# Side-chain substitutions in a minibinder against a Corynebacterium Fic protein

The target was the cell filamentation protein Fic from Corynebacterium, possibly just one domain of it. Its site was mostly helical, with hydrophobic patches bordered by charged and polar side chains.

Target sequence: MTPEQLLLVAREFCAQHKVTVTNFGALVAAASLSTAKMEGIAIHGNRVQAARAMRDLLVAYPALNAHNDAFATVCARVYMEIEDRLSLR

Starting binder, 89 residues: HMSEKEKLRGFIAIIRRRVKRLKSERLEDLVDEMEELLEEDDFEGAKEVAEEAMEEVKKLENSDNTLRIRAFLRMFESKLEEAMEEENQ

Predicted structure:
Amino acid sequence: MTPEQLLLVAREFCAQHKVTVTNFGALVAAASLSTAKMEGIAIHGNRVQAARAMRDLLVAYPALNAHNDAFATVCARVYMEIEDRLSLR
Amino acid sequence: HMSEKEKLRGFIAIIRRRVKRLKSERLEDLVDEMEELLEEDDFEGAKEVAEEAMEEVKKLENSDNTLRIRAFLRMFESKLEEAMEEENQ
């Protein structure tokens, strides 16, 4: 999942929940975490573990001024849908 | 290595699954039209229909499902824009 894709999720989330992005670095970090596979650590042994790591990062390092727990959950679920449909092709 | 058109088909599949939960005949027709235009390589037309679908989704009550549909429509549009820029090289 790219930073651009995660920003698109954030835009729609912010529009629906009437919140704002206050930390774009958190979005970049979450997107980078979702693509880190060959680092020699087992953090992302599969896409479920990567989705959990993304969620946990966004909870600990908030990107929005509010509703970060819900946002983190949405981002992880969007990541899972992308990986389930696009990684098999 | 997945082609750009294969990625676009993947986004349509994700959107269709989410739209079916809404039981909206209009949105299902729009998703079908997006797919038809994509298969004809009419990327401009597919983008226009995706924008129409976005407007229809915005009329619906906000939910996790509509949030995700909107996010995936934006990603689909973004991929179409990339594909059109490559054609215009």

All structures and outcomes here were computed, and none was checked by experiment.

The binder laid helices 1 and 4 across two stretches of the target, roughly E4 to H17 and T73 to L88. Each set of binder substitutions was made on the working design, the best so far, and compared with it.

## F11->W + R18->F + A71->S + R74->N

Predicted affinity was far lower with F11->W + R18->F + A71->S + R74->N. No reliable pose emerged. The two arginines had formed salt bridges with target E81 and E12, which neither replacement could supply, though the blame could not be divided.

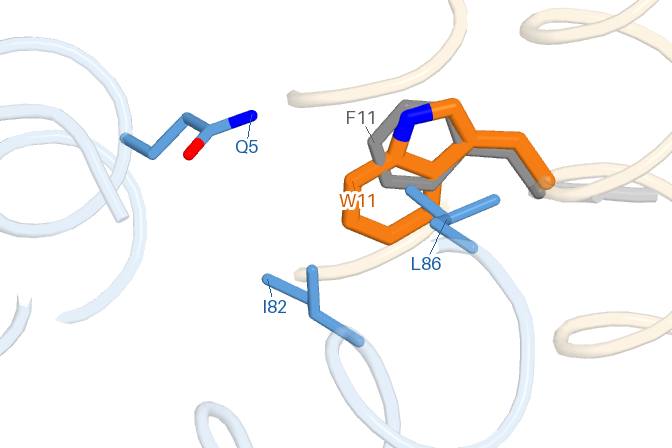
Binder F11->W is overlaid on the earlier pose near target Q5, I82 and L86, with old side chains gray, new ones orange and target residues blue. These views use one predicted model apiece and draw its polar contacts as dashes; the text follows the consensus of the predictions, so the two can differ.

## L67->H + R70->M + F72->H + E82->A

L67->H + R70->M + F72->H + E82->A gave a large predicted loss and no dependable pose. Binder L67 had packed against target E12, F13 and V74, and binder F72 against V78, E81 and I82. Polar histidines probably suited these largely hydrophobic patches poorly, and methionine could not keep binder R70's bridge to target E12.

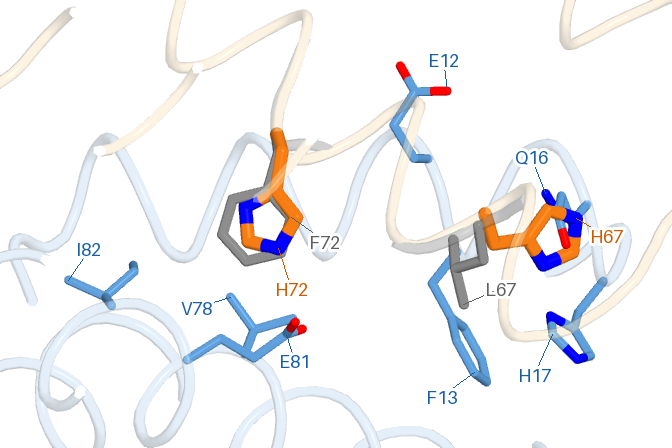
Binder L67->H + F72->H is overlaid on the earlier pose near target F13, V78 and I82.

## G10->D + N62->Q + R70->I + M75->L

With G10->D + N62->Q + R70->I + M75->L, predicted affinity fell steeply. The binder's placement became uncertain. Isoleucine removed a charge partner for target E12, while leucine reshaped a side chain that had reached target Q5 and I82. Either may have contributed.

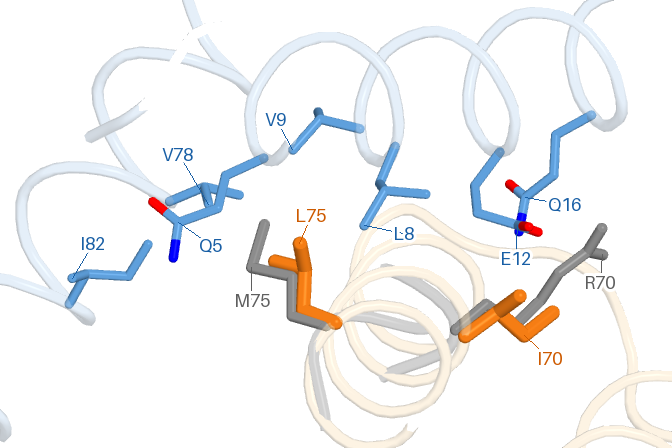
Binder M75->L + R70->I is overlaid on the earlier pose near target Q5, E12 and I82.

## R18->Y + L67->R + R68->W + A71->K

R18->Y + L67->R + R68->W + A71->K brought a large predicted loss. The model found no convincing pose. Both replaced arginines had paired with target E81, and long charged side chains now stood where small or hydrophobic ones had met target V9, F13 and V74, plausibly a poor fit.

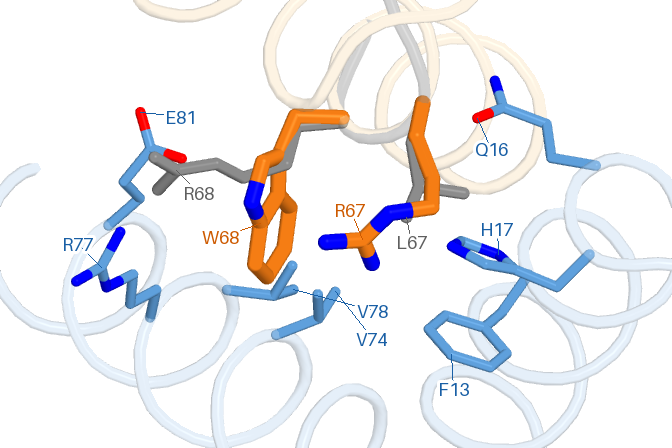
Binder R68->W + L67->R is overlaid on the earlier pose near target F13, V74 and E81.

## M2->T

M2->T lowered predicted affinity. In the binder's N-terminal loop, methionine had rested against target L86 and R89, whereas threonine made no lasting contact. A short, polar side chain apparently could not cover this edge of the site.

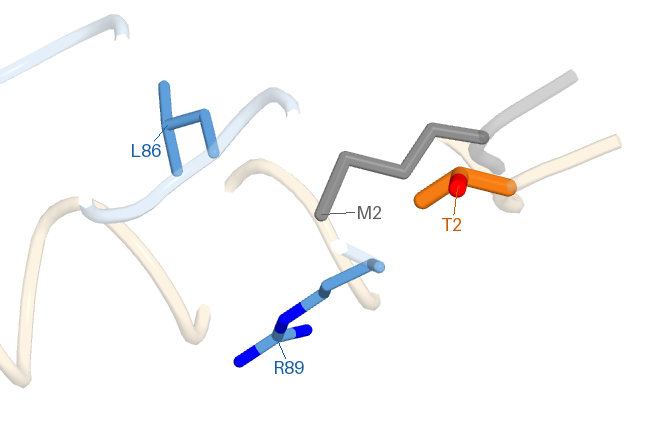
Binder M2->T is shown with target L86 and R89.

## F11->Y + R18->M + R70->Y + E82->R

Predicted affinity dropped sharply with F11->Y + R18->M + R70->Y + E82->R. No trustworthy pose remained. Reversing binder E82's charge might have eased repulsion from target E4, but the design also gave up arginines that bridged to target E81 and E12.

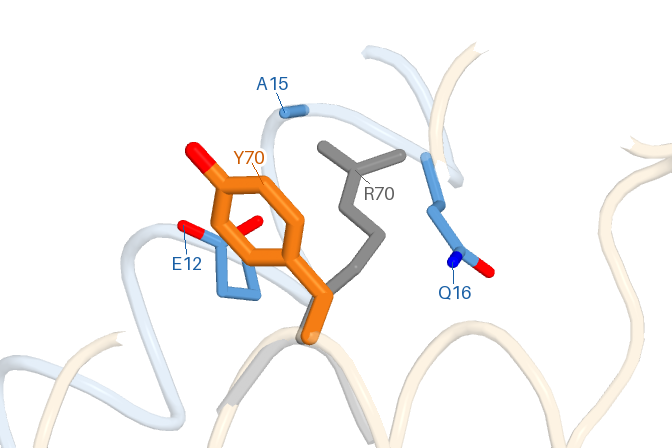
Binder R70->Y is overlaid on the earlier pose near target E12, A15 and Q16.

## L67->V

L67->V raised predicted affinity. Leucine, on helix 4, had contacted target E12, F13 and V74. Valine kept F13, added packing against Q16 and made a backbone hydrogen bond to it, while binder T66 gained a hydrogen bond to Q16 too. The shorter side chain may have let the helix settle closer. This became the working design.

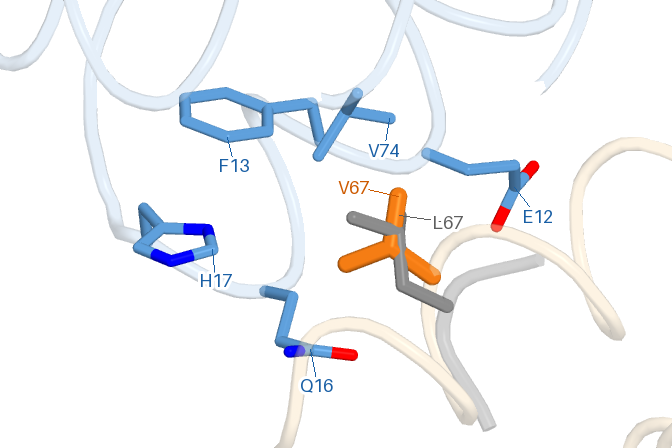
Binder L67->V is shown with target E12, F13, Q16 and V74.

## I14->Y + R18->H + R70->Y

For I14->Y + R18->H + R70->Y, the predicted loss was large. The pose could not be established. Binder I14 had lain against target E81 and R85, where tyrosine may have been too bulky, and the arginines serving both acidic sites were again removed.

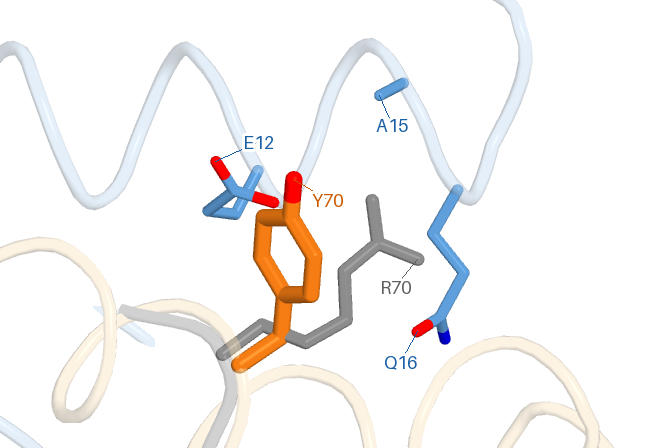
Binder R70->Y is overlaid on the earlier pose near target E12, A15 and Q16.

## A13->V + S63->R + V67->I + R70->N

A13->V + S63->R + V67->I + R70->N left predicted affinity much lower. Asparagine still touched target E12 but formed no salt bridge. Arginine reached target H17 and isoleucine retained the F13 contact, yet the hydrogen bonds from binder positions 63, 66 and 67 to target Q16 disappeared. Extra packing apparently did not replace those polar contacts.

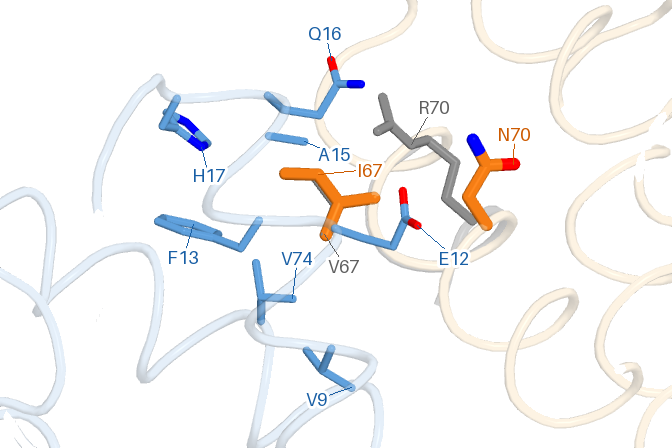
Binder V67->I + R70->N is shown with target E12, F13, Q16 and H17.

## R18->K + N62->Y + R70->K + A71->S

The result of R18->K + N62->Y + R70->K + A71->S was a predicted loss. Binder K18 preserved the bridge to target E81, but binder K70 traded the E12 bridge for a hydrogen bond to Q16. The bridge from binder D64 to target R77 and binder V67's backbone hydrogen bond also vanished. Keeping the charge did not guarantee the same pairing.

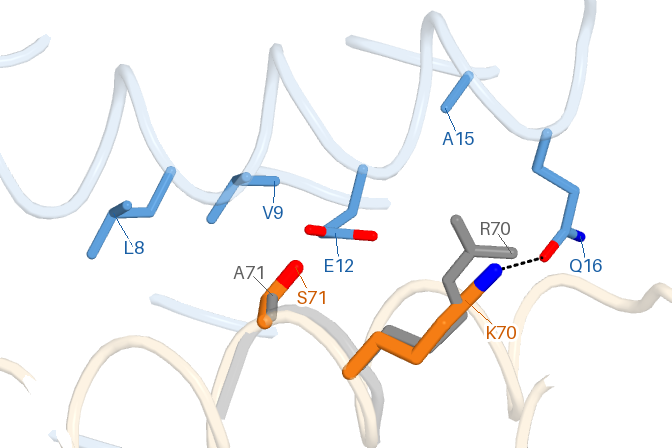
Binder R70->K + A71->S is shown with target V9, E12 and Q16.

## M2->L + D64->E + R68->M

Predicted affinity was higher with M2->L + D64->E + R68->M. Leucine maintained the contact with target L86. The longer glutamate kept the bridge to target R77 and added packing against V74 and R77. Methionine still covered target R77 and V78, without placing a positive charge beside R77. It surrendered a bridge to target E81, but binder R17 gained one. Relieved repulsion and fuller packing were plausible causes, though no substitution was isolated. All three were carried forward.

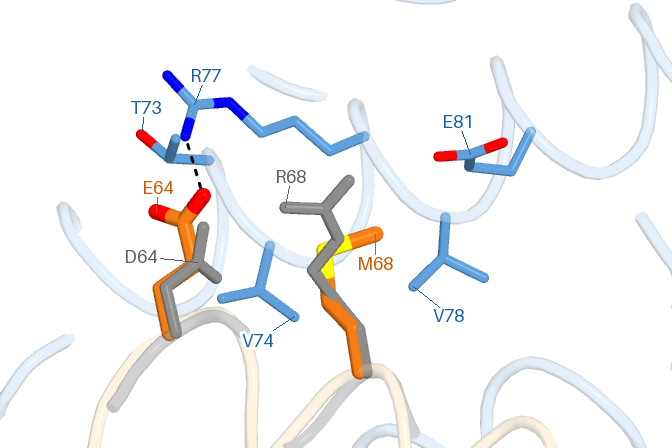
Binder R68->M + D64->E is shown with target V74, R77, V78 and E81.

## F11->Y

F11->Y left predicted affinity essentially unchanged. Phenylalanine, on helix 1, had only grazed target Q5; tyrosine hydrogen-bonded to it and packed against L86. Binder M75 meanwhile lost contact with target I82, perhaps cancelling the benefit. The working design kept phenylalanine.

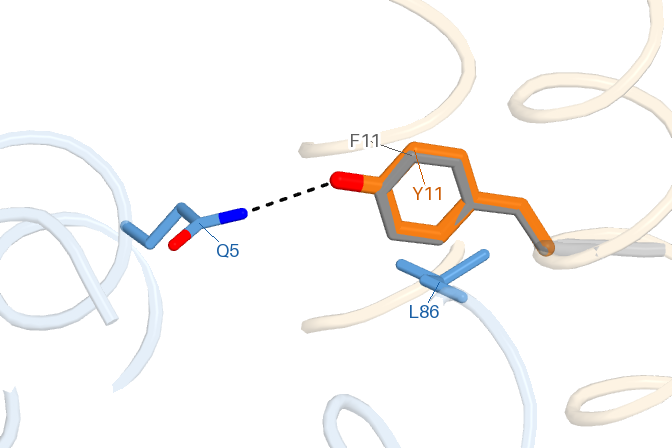
Binder F11->Y is shown with target Q5 and L86.

## R17->K + R18->H + S63->T + T66->Y

With R17->K + R18->H + S63->T + T66->Y came a predicted loss. Lysine held its bridge to target E81, while histidine offered only a hydrogen bond. Positions 63 and 66 stopped hydrogen-bonding to target Q16, and binder E64 separated from target R77, suggesting a cost spread over several polar contacts.

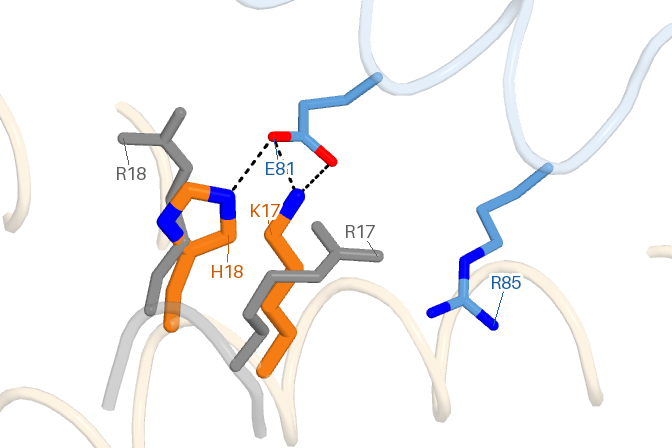
Binder R17->K + R18->H is shown with target E81 and R85.

## H1->S + E4->N + K7->Q + L8->A

H1->S + E4->N + K7->Q + L8->A produced a predicted gain. None of these N-terminal binder positions had held a steady target contact. Afterwards, binder S1 and Q7 merely brushed target L88 and L86, and binder F11 gained packing against target I82. A small shift of helix 1 was possible, but the contacts did not clearly explain the result. All four entered the working design.

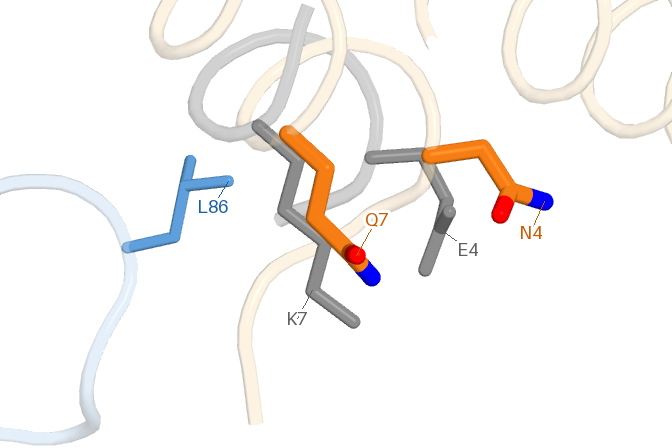
Binder K7->Q + E4->N is shown with target L86.

## I14->R + S63->A + R70->H + R74->H

Predicted affinity was far lower after I14->R + S63->A + R70->H + R74->H. The new arginine hydrogen-bonded to the target backbone at E81, I82 and D84, but binder L2 and F11 lost their hydrophobic contacts. Neither histidine retained a salt bridge to target E12, and alanine made no hydrogen bond to Q16. The new bonds apparently could not compensate.

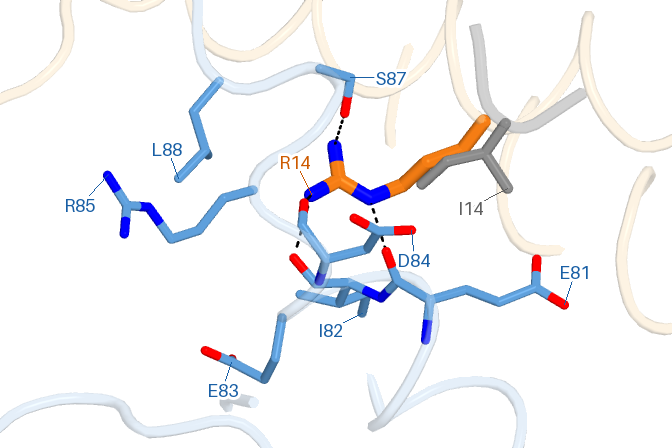
Binder I14->R is shown with target E81, I82, D84 and R85.

## S1->M + L2->Y + F11->L + R17->Y

S1->M + L2->Y + F11->L + R17->Y caused a steep predicted loss. Binder Y2 still met target L86, but Y17 abandoned the bridge to target E81. Both binder L11 and F72 lost touch with target I82, so thinner hydrophobic coverage may have added to the cost.

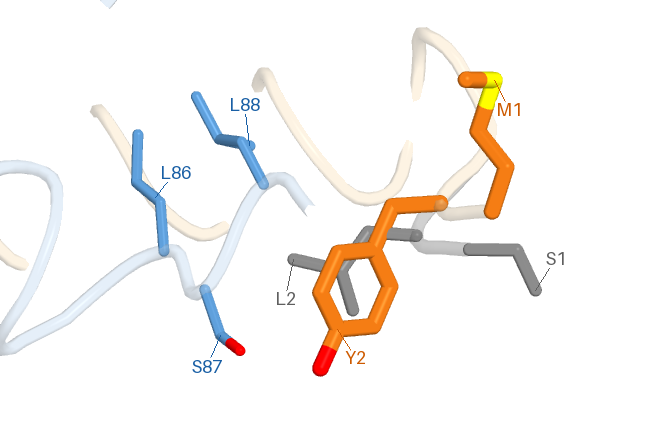
Binder L2->Y + S1->M is shown with target L86, S87 and L88.

## R74->W

R74->W alone made predicted affinity much lower. No credible pose survived. This helix 4 arginine had packed against target L8 and E12 and formed a bridge to E12, despite lying near target R11. Designs with asparagine or histidine here had also suffered, alongside other substitutions, suggesting that both reach and positive charge mattered.

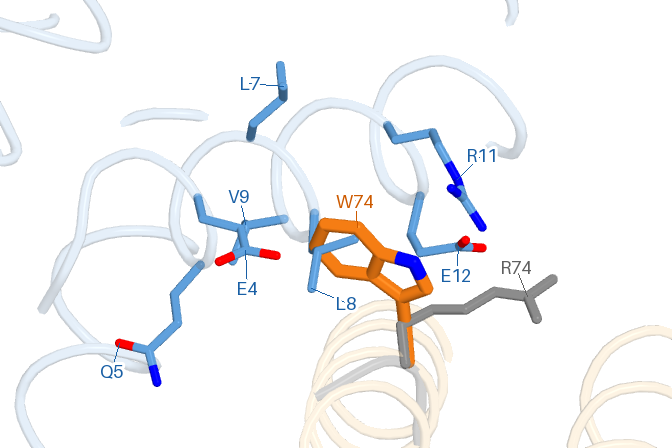
Binder R74->W is overlaid on the earlier pose near target L8, R11 and E12.

## What this target wants from a binder

The best design carried H1->S + M2->L + E4->N + K7->Q + L8->A + D64->E + L67->V + R68->M. Its predicted affinity was far higher than the starting binder's, and its interface was modelled with confidence.

Final sequence: SLSNKEQARGFIAIIRRRVKRLKSERLEDLVDEMEELLEEDDFEGAKEVAEEAMEEVKKLENSENTVMIRAFLRMFESKLEEAMEEENQ

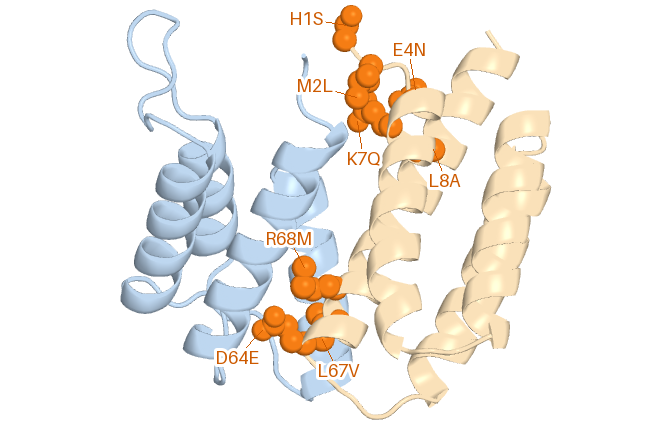
The final complex shows the target in pale blue, the binder in pale orange and substituted side chains as orange spheres.

The predictions favored binder arginines at 70 and 74 for target E12, and at 17 and 18 for target E81. Only position 74 was tested alone. Near target R77, they favored glutamate at binder position 64 together with neutral methionine at 68. Around target F13 and Q16, they preferred compact valine at 67, with binder S63 and T66 supplying hydrogen bonds.

The modelled hydrophobic contacts came from binder A71 on target V9, F72 and M75 around target I82, and L2 and an aromatic residue at 11 near target L86. Binder I14 lay against target E81 and R85.

The predictions argued against a short polar residue at binder position 2 and tryptophan at 74. Less directly, they disfavored stripping positive charge from the acidic sites, putting polar groups on the hydrophobic patches, or disturbing the hydrogen bonds to target Q16.